Interviewer: The target is the bacterial tRNA threonylcarbamoyladenosine biosynthesis protein TsaE: MSVITHTPEETEAFAAQAAKQLSPGDLIACRGGMGAGKTAFARGLAKGLGLKDRVSSPTFSLVHEYTQGPLPLYHFDMYRIDGFEELYSTGFFDYLEQDGVLLVEWSENIADALPENAIILEILSIDETTREIHLEGGPF

The starting nanobody, numbered sequentially, is: EVQLVESGGGLVQAGGSLRLSCVASGINIEDHWIAWYRQPPGNERDWVATIGREGTNYADSVKGRFTVSRDNAKNTLYLQMNSLEPEDTATYYCWDVKLKIWGQGTLVTVSS

Modelled complex:
């Protein structure tokens, strides 16, 4: 599915609605990395999953855990990951086994490690505040 | 027909313990993520705990005092509540994470 959003708040609202369709074990593989749309999307996901945690970008740490709600969210930034050893050291495979929801930025850096049923996310900037969001796979 | 039915609520003194049950029908509870929520009088429902495939997770406010477990043979989820405080007074619900189905709730009143 695709949507156009005109503000970060609209992106957050879209993600919150999408989160209501997620199930334990779902992984959202985001193509590309950091952008204002991705932080708003992550905040929306956490809200829609019922998480009370404060959401921030994991740019300075490789993974953030959001566990104060019924379905935990594990948010990875794979921008700096080069090779299996670095991926393994993040604990990625342990998080996969826990069956929470995973959100993986720069997922192309770990393409071989992604499950076949990964949900594919793209957030394209049209202008300063306008995003085209493409979300495909799983319930979408 | 999937149903979740809570029971075991009642009046208890502060510092006491109580065990709630959530009996499931129409599903096998071992295959489902089930959460406990509570709704204090006049407030919104708050998440309490979830049991999933690999373990349990708890709200910070109940961690160390509450324990979730299940008995697959009885298709029943339990919430063991220890060291109860007046703030724990609420209607307690179980909720299927995937199916989005609520039980009817069971009232717990903790007196000073």

Designer: Every structure and binding effect here is computed, not measured.

Interviewer: What consequence does p.Trp33Met have for binding?

Designer: Predicted binding becomes stronger, making this the best design so far. In CDR1, methionine keeps tryptophan's contacts with target Pro24, Leu71 and Asp99, though not Pro72. Backbone hydrogen bonds appear between binder Arg53 and target Asp99, and binder Lys100 and target Leu22. A slimmer, flexible side chain may let the surfaces settle together.

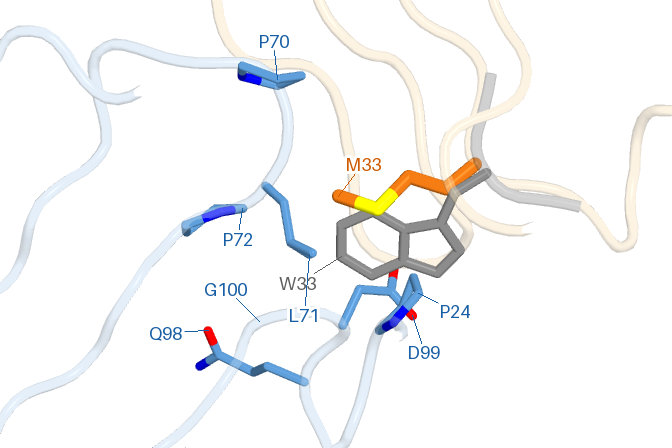
p.Trp33Met, with the old side chain gray, the new one orange, and target residues including Pro24, Leu71 and Asp99 blue. These views use one predicted model apiece and draw its polar contacts as dashes; the discussion ignores those that don't recur across predictions.

Interviewer: Does p.Glu54Lys + p.Ala59Tyr leave binding unchanged?

Designer: No, predicted binding goes up, and both CDR2 changes carry forward. Glu54 only grazes an acidic target patch, whereas lysine forms a salt bridge there with Glu97. Tyr59, like alanine, makes little contact. The charge reversal is the likelier cause, though this design doesn't isolate it.

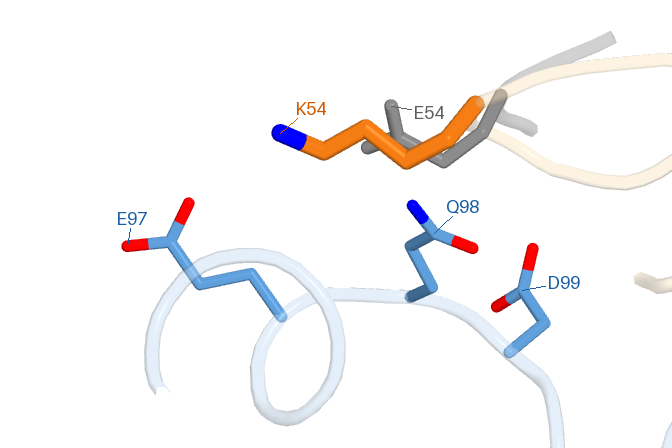
p.Glu54Lys beside target Glu97, Gln98 and Asp99.

Interviewer: Does p.Gly52His + p.Tyr58Ser bind more tightly than the best design so far?

Designer: No, less tightly in the prediction. In CDR2, His52 brushes target Pro72 where glycine brushes Asp99, and Ser58 keeps the backbone hydrogen bond to target Gln68. Binder Asn57 even gains hydrogen bonds, so the contacts don't explain the loss.

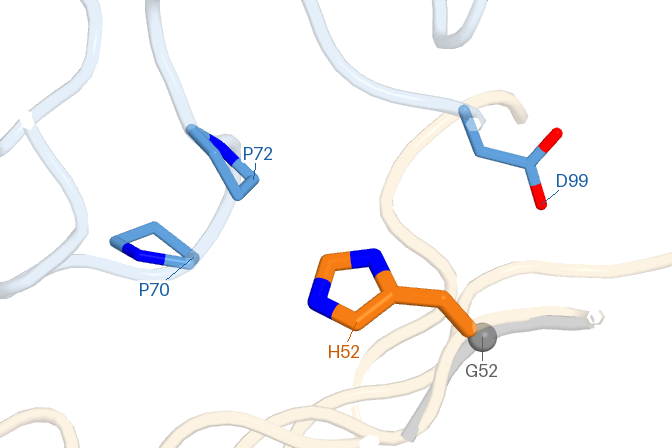
p.Gly52His with target Pro70, Pro72 and Asp99.

Interviewer: Is p.Met33Trp + p.Tyr59Ala a tighter or a looser binder than the best design so far?

Designer: Looser, as modelled. Tryptophan reaches the same target residues as methionine, and position 59 stays peripheral. However, binder Tyr37 loses target Pro70, and binder Arg53 loses its backbone hydrogen bond to target Asp99. That fits the earlier preference for methionine, although both positions revert together.

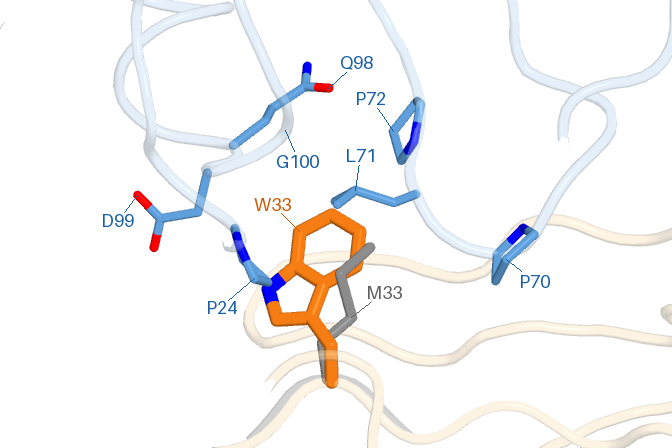
p.Met33Trp among target Pro24, Leu71, Pro72 and Asp99.

Interviewer: What does p.Tyr58Phe do to binding?

Designer: Predicted binding is about unchanged, so tyrosine stays. This position bonds to target Gln68 through its backbone, which presumably makes the hydroxyl dispensable. Binder Met33 slips off target Pro72 at no evident cost.

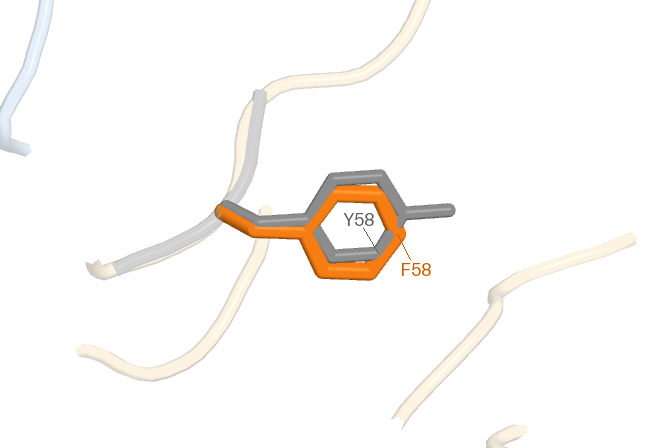
p.Tyr58Phe, with no target residue near enough to draw.

Interviewer: Does p.Thr50Phe + p.Lys54Arg leave binding unchanged?

Designer: No, predicted binding drops sharply. Beforehand, Thr50 in CDR2 rests against target Pro70 and hydrogen-bonds to its backbone, while Lys54 pairs with target Glu97. The variant cannot be placed reliably, so its contacts are unknown. Phenylalanine may be too large and lacks the hydroxyl, but neither change is isolated.

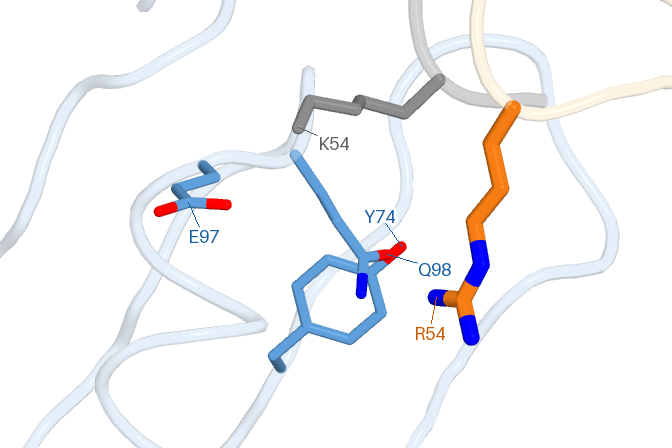
p.Lys54Arg with target Tyr74, Glu97 and Gln98.

Interviewer: Does p.Val97Trp + p.Lys98Met bind more tightly than the best design so far?

Designer: No, it is expected to bind far less tightly. In CDR3, tryptophan adds target Pro70 to valine's partners, Pro24 and Leu71, while Met98 gives up lysine's faint contacts. Despite new hydrogen bonds elsewhere, binder Met33, Trp47 and Thr50 all lose some packing. Perhaps the large ring displaces them, though methionine could contribute.

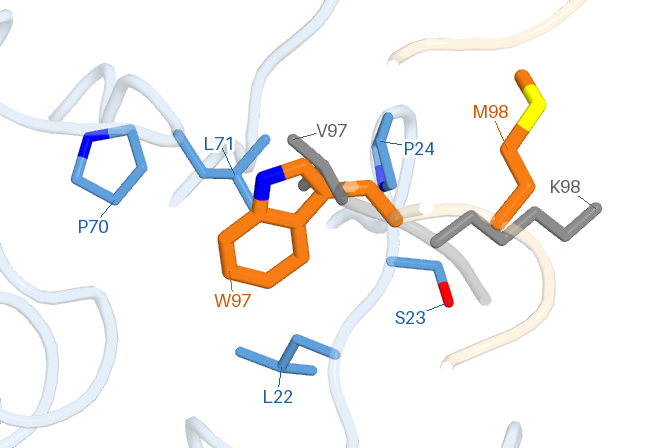
p.Val97Trp + p.Lys98Met near target Ser23, Pro24, Pro70 and Leu71.

Interviewer: Relative to the best design so far, is p.Asn57Glu + p.Tyr59Glu tighter or looser?

Designer: Much looser, by prediction. In CDR2, Glu57 lies against target Thr67, which asparagine only skims, and Glu59 loses tyrosine's slight contact with target Lys52. Those shifts don't account for such a drop. Partly shielding the new charges from water could be costly, but that is conjecture.

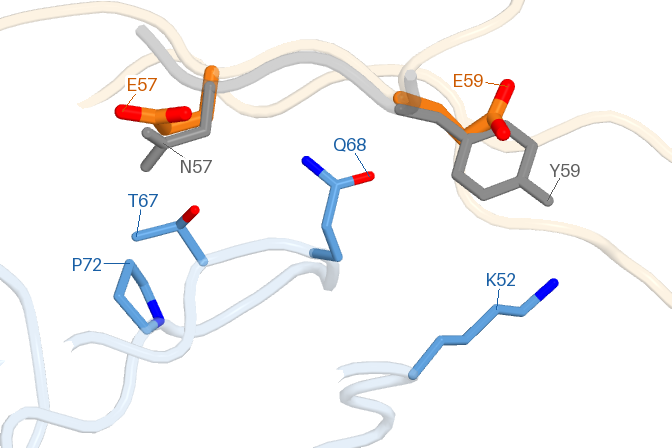
p.Asn57Glu + p.Tyr59Glu with target Lys52, Thr67, Gln68 and Pro72.

Interviewer: What consequence does p.Gly52Pro have?

Designer: Computed binding becomes weaker. Proline meets target Asp99 more fully than glycine, and binder Tyr59 gains packing, but binder Tyr58 and Asp60 lose their hydrogen bonds to target Gln68. Glycine may permit a loop shape that larger residues disturb, which would also fit the histidine design.

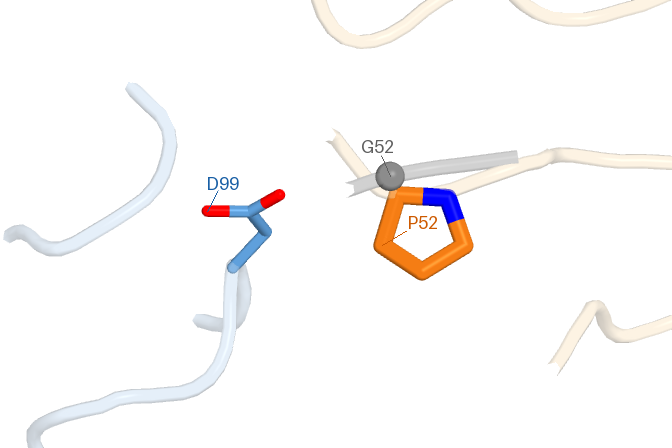
p.Gly52Pro beside target Asp99.

Interviewer: Does p.Tyr59Ser leave binding unchanged?

Designer: Yes, essentially unchanged in the prediction, and tyrosine stays. It only brushes target Lys52 and Gln68, and serine still brushes Gln68, so the ring seems to contribute little.

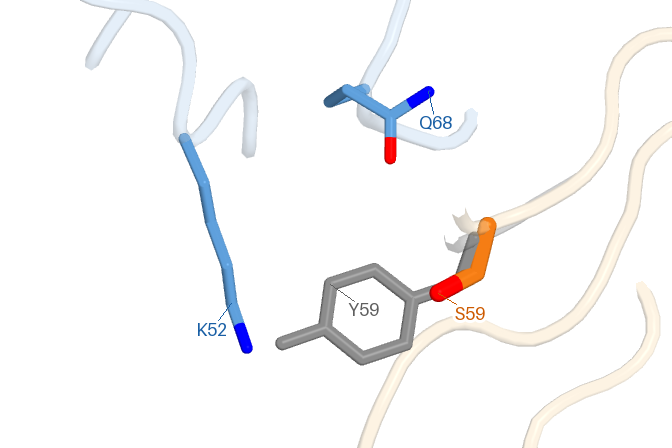
p.Tyr59Ser near target Lys52 and Gln68.

Interviewer: Does p.Tyr58Met + p.Lys98Arg bind more tightly than the best design so far?

Designer: No, about as tightly, as modelled, so neither is kept. Met58 preserves the backbone hydrogen bond to target Gln68. Arg98 leans on target Pro24 and bonds to its backbone, where lysine hardly reaches, yet the pair brings no net benefit.

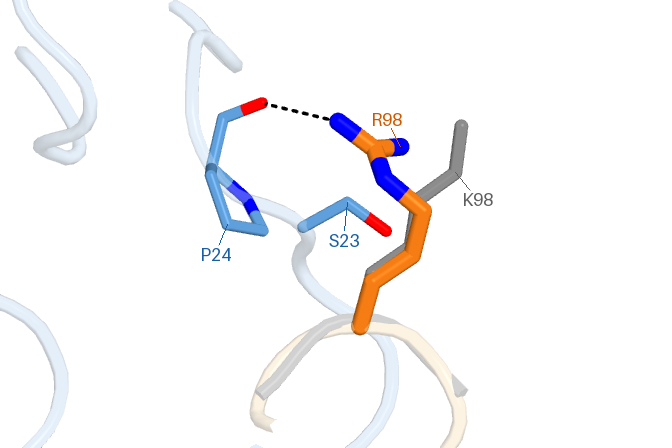
p.Lys98Arg beside target Ser23 and Pro24.

Interviewer: Is p.Thr50Leu tighter or looser than the best design so far?

Designer: Far looser, by prediction. Leucine touches target Pro70 and Pro72 but cannot make threonine's hydrogen bond to the Pro70 backbone. Binder Met33 also loses target Leu71 and Pro72, suggesting that the extra bulk disrupts nearby packing.

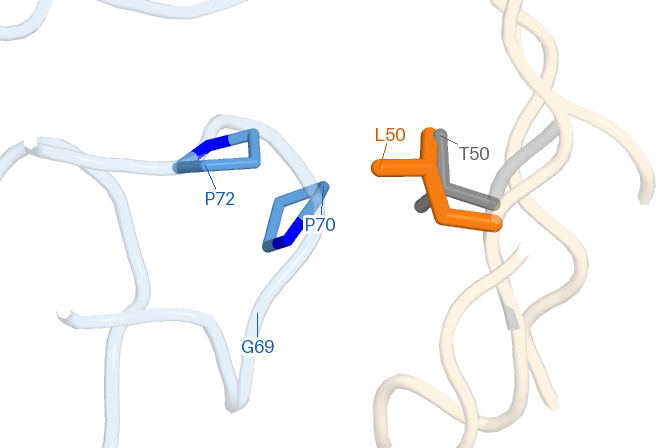
p.Thr50Leu with target Gly69, Pro70 and Pro72.

Interviewer: What effect does p.Thr50Ile have?

Designer: Predicted binding becomes much weaker. Isoleucine branches like threonine and still touches target Pro70, but the hydrogen bond goes. Binder Met33 loses the same packing again, and binder Tyr58 loses its bond to target Gln68. Similar branching apparently cannot replace a compact polar group.

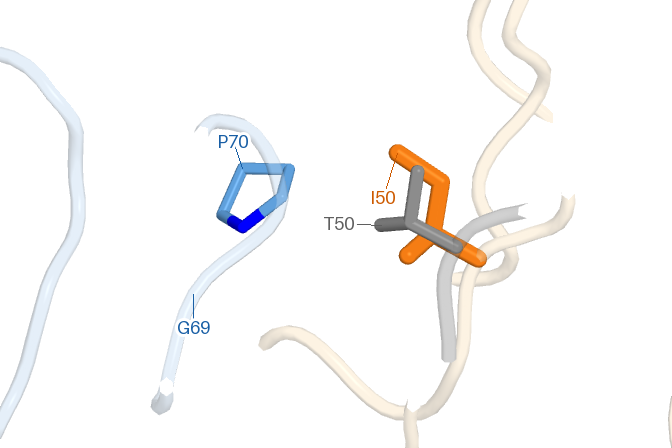
p.Thr50Ile beside target Gly69 and Pro70.

Interviewer: Does p.Lys98Arg alone leave binding unchanged?

Designer: Yes, computed binding is about the same, so lysine stays. Arginine again turns a glancing contact with target Pro24 into packing and a backbone hydrogen bond. Those gains may merely repay the cost of immobilizing a long, well-hydrated side chain.

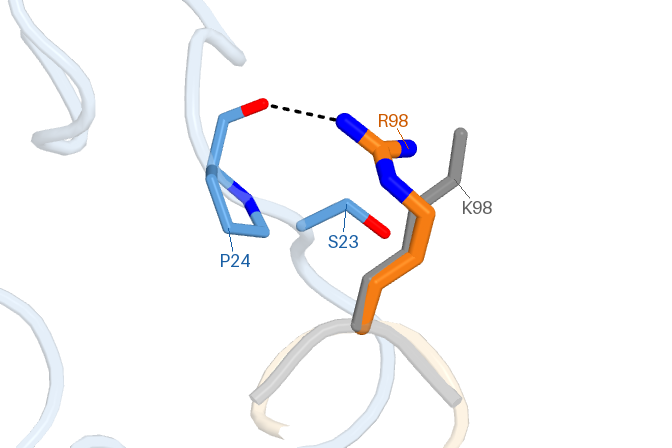
p.Lys98Arg with target Ser23 and Pro24.

Interviewer: Does p.Val97Leu bind more tightly than the best design so far?

Designer: No, less tightly, as predicted. Leucine keeps target Pro24 and Leu71 and adds Pro70, but binder Trp95 loses Pro70 and binder Met33 loses target Pro72. As with tryptophan here, a larger residue seems to gain contact at its neighbours' expense.

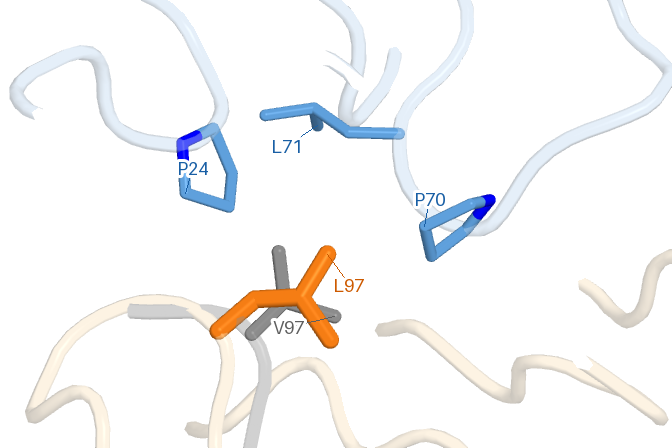
p.Val97Leu among target Pro24, Pro70 and Leu71.

Interviewer: Relative to the best design so far, is p.Thr50Ala tighter or looser?

Designer: Looser in the prediction. Alanine scarcely reaches target Pro70 and cannot hydrogen-bond to it. The loss is milder than with leucine or isoleucine, which suggests that removing the hydroxyl is costly and adding bulk compounds the cost.

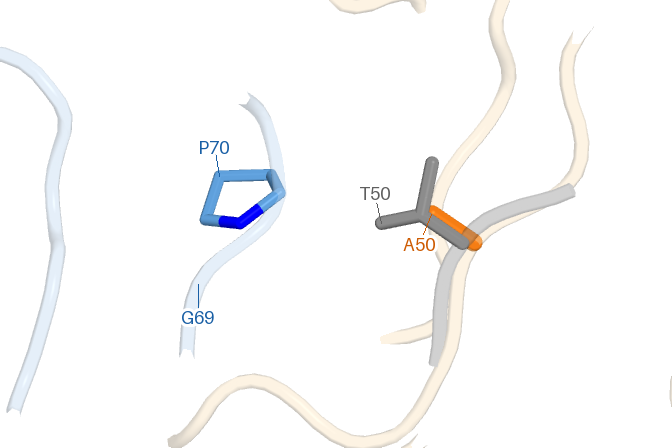
p.Thr50Ala near target Gly69 and Pro70.

Interviewer: What consequence does p.Gly55Ile have for binding?

Designer: Predicted binding becomes stronger, and this becomes the best design so far. This CDR2 glycine has no stable target contact, whereas isoleucine nestles against target Pro72 and Gln98. Covering that surface probably outweighs the loss of binder Arg53's backbone hydrogen bond to target Asp99.

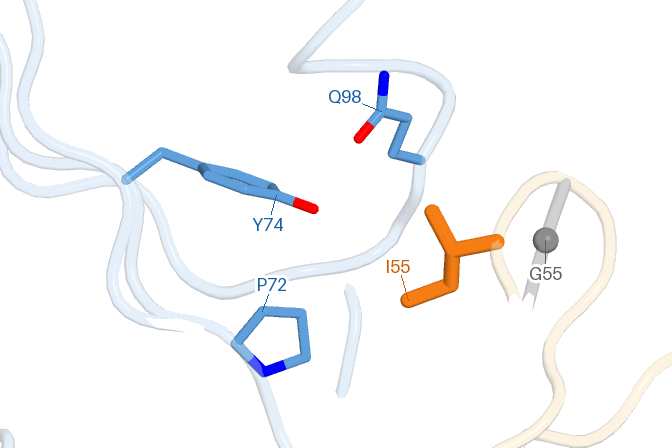
p.Gly55Ile with target Pro72, Tyr74 and Gln98.

Interviewer: Does p.Met33Tyr + p.Tyr58Asp leave binding unchanged?

Designer: No, predicted binding falls steeply. Tyr33 keeps methionine's partners and adds a hydrogen bond to the target's Gln98 backbone. Asp58 retains the bond to target Gln68, and binder Asp46 gains a salt bridge with target Lys52. These contacts don't explain the fall; a rigid ring at 33, a charge at 58, or both may be responsible.

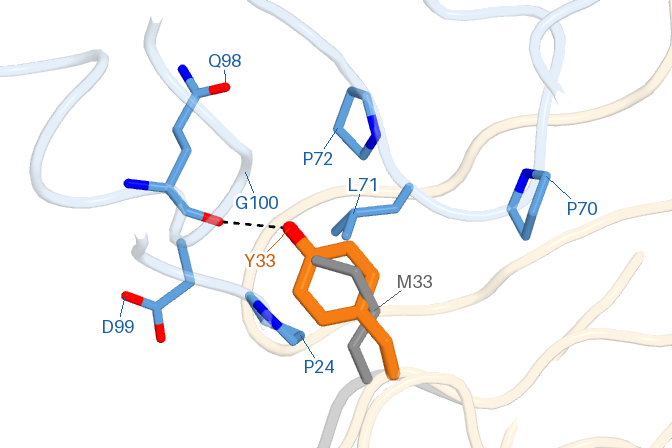
p.Met33Tyr among target Pro24, Leu71, Pro72, Gln98 and Asp99.

Interviewer: Which design is best overall?

Designer: The one carrying p.Trp33Met + p.Glu54Lys + p.Gly55Ile + p.Ala59Tyr, predicted to bind far better than the start, with a confidently modelled interface: EVQLVESGGGLVQAGGSLRLSCVASGINIEDHMIAWYRQPPGNERDWVATIGRKITNYYDSVKGRFTVSRDNAKNTLYLQMNSLEPEDTATYYCWDVKLKIWGQGTLVTVSS

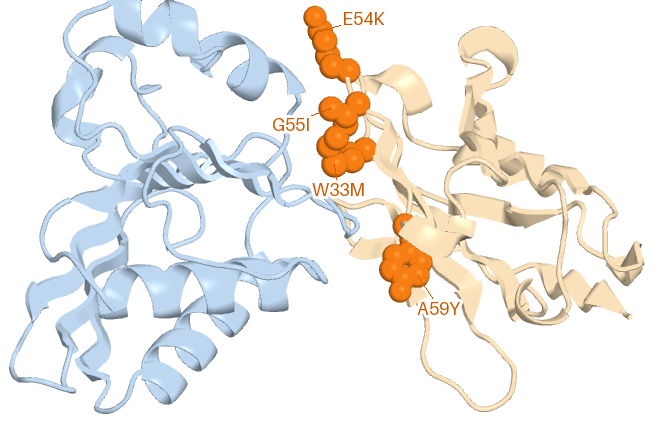
The final complex, with the target pale blue, the binder pale orange and side chains differing from the start as orange spheres.

Interviewer: What does this target want from a binder?

Designer: The predictions favor a close fit around the target loop from Gln68 to Pro72. Binder Tyr37, Trp47, Thr50 and Trp95 surround its Pro70, with Thr50 supplying a small hydrogen-bonding side chain. Target Pro24 and Leu71 suit modest hydrophobic residues, namely the binder's flexible Met33 and compact Val97, while binder Ile55 extends the packing across target Pro72 and Gln98.

They also favor positive charges at binder 53 and 54, facing target Asp99 and Glu97, and intact hydrogen bonds from binder Asp60 and the backbone of 58 to target Gln68. Binder positions 58, 59 and 98 tolerate some substitutions.

On the binder, they argue against replacing Thr50 or Gly52, enlarging Val97 or putting an aromatic ring at 33. Acidic residues at 57 to 59 also look unfavorable, though that evidence comes only from paired changes. An extra contact seems most useful where it leaves the existing packing in place.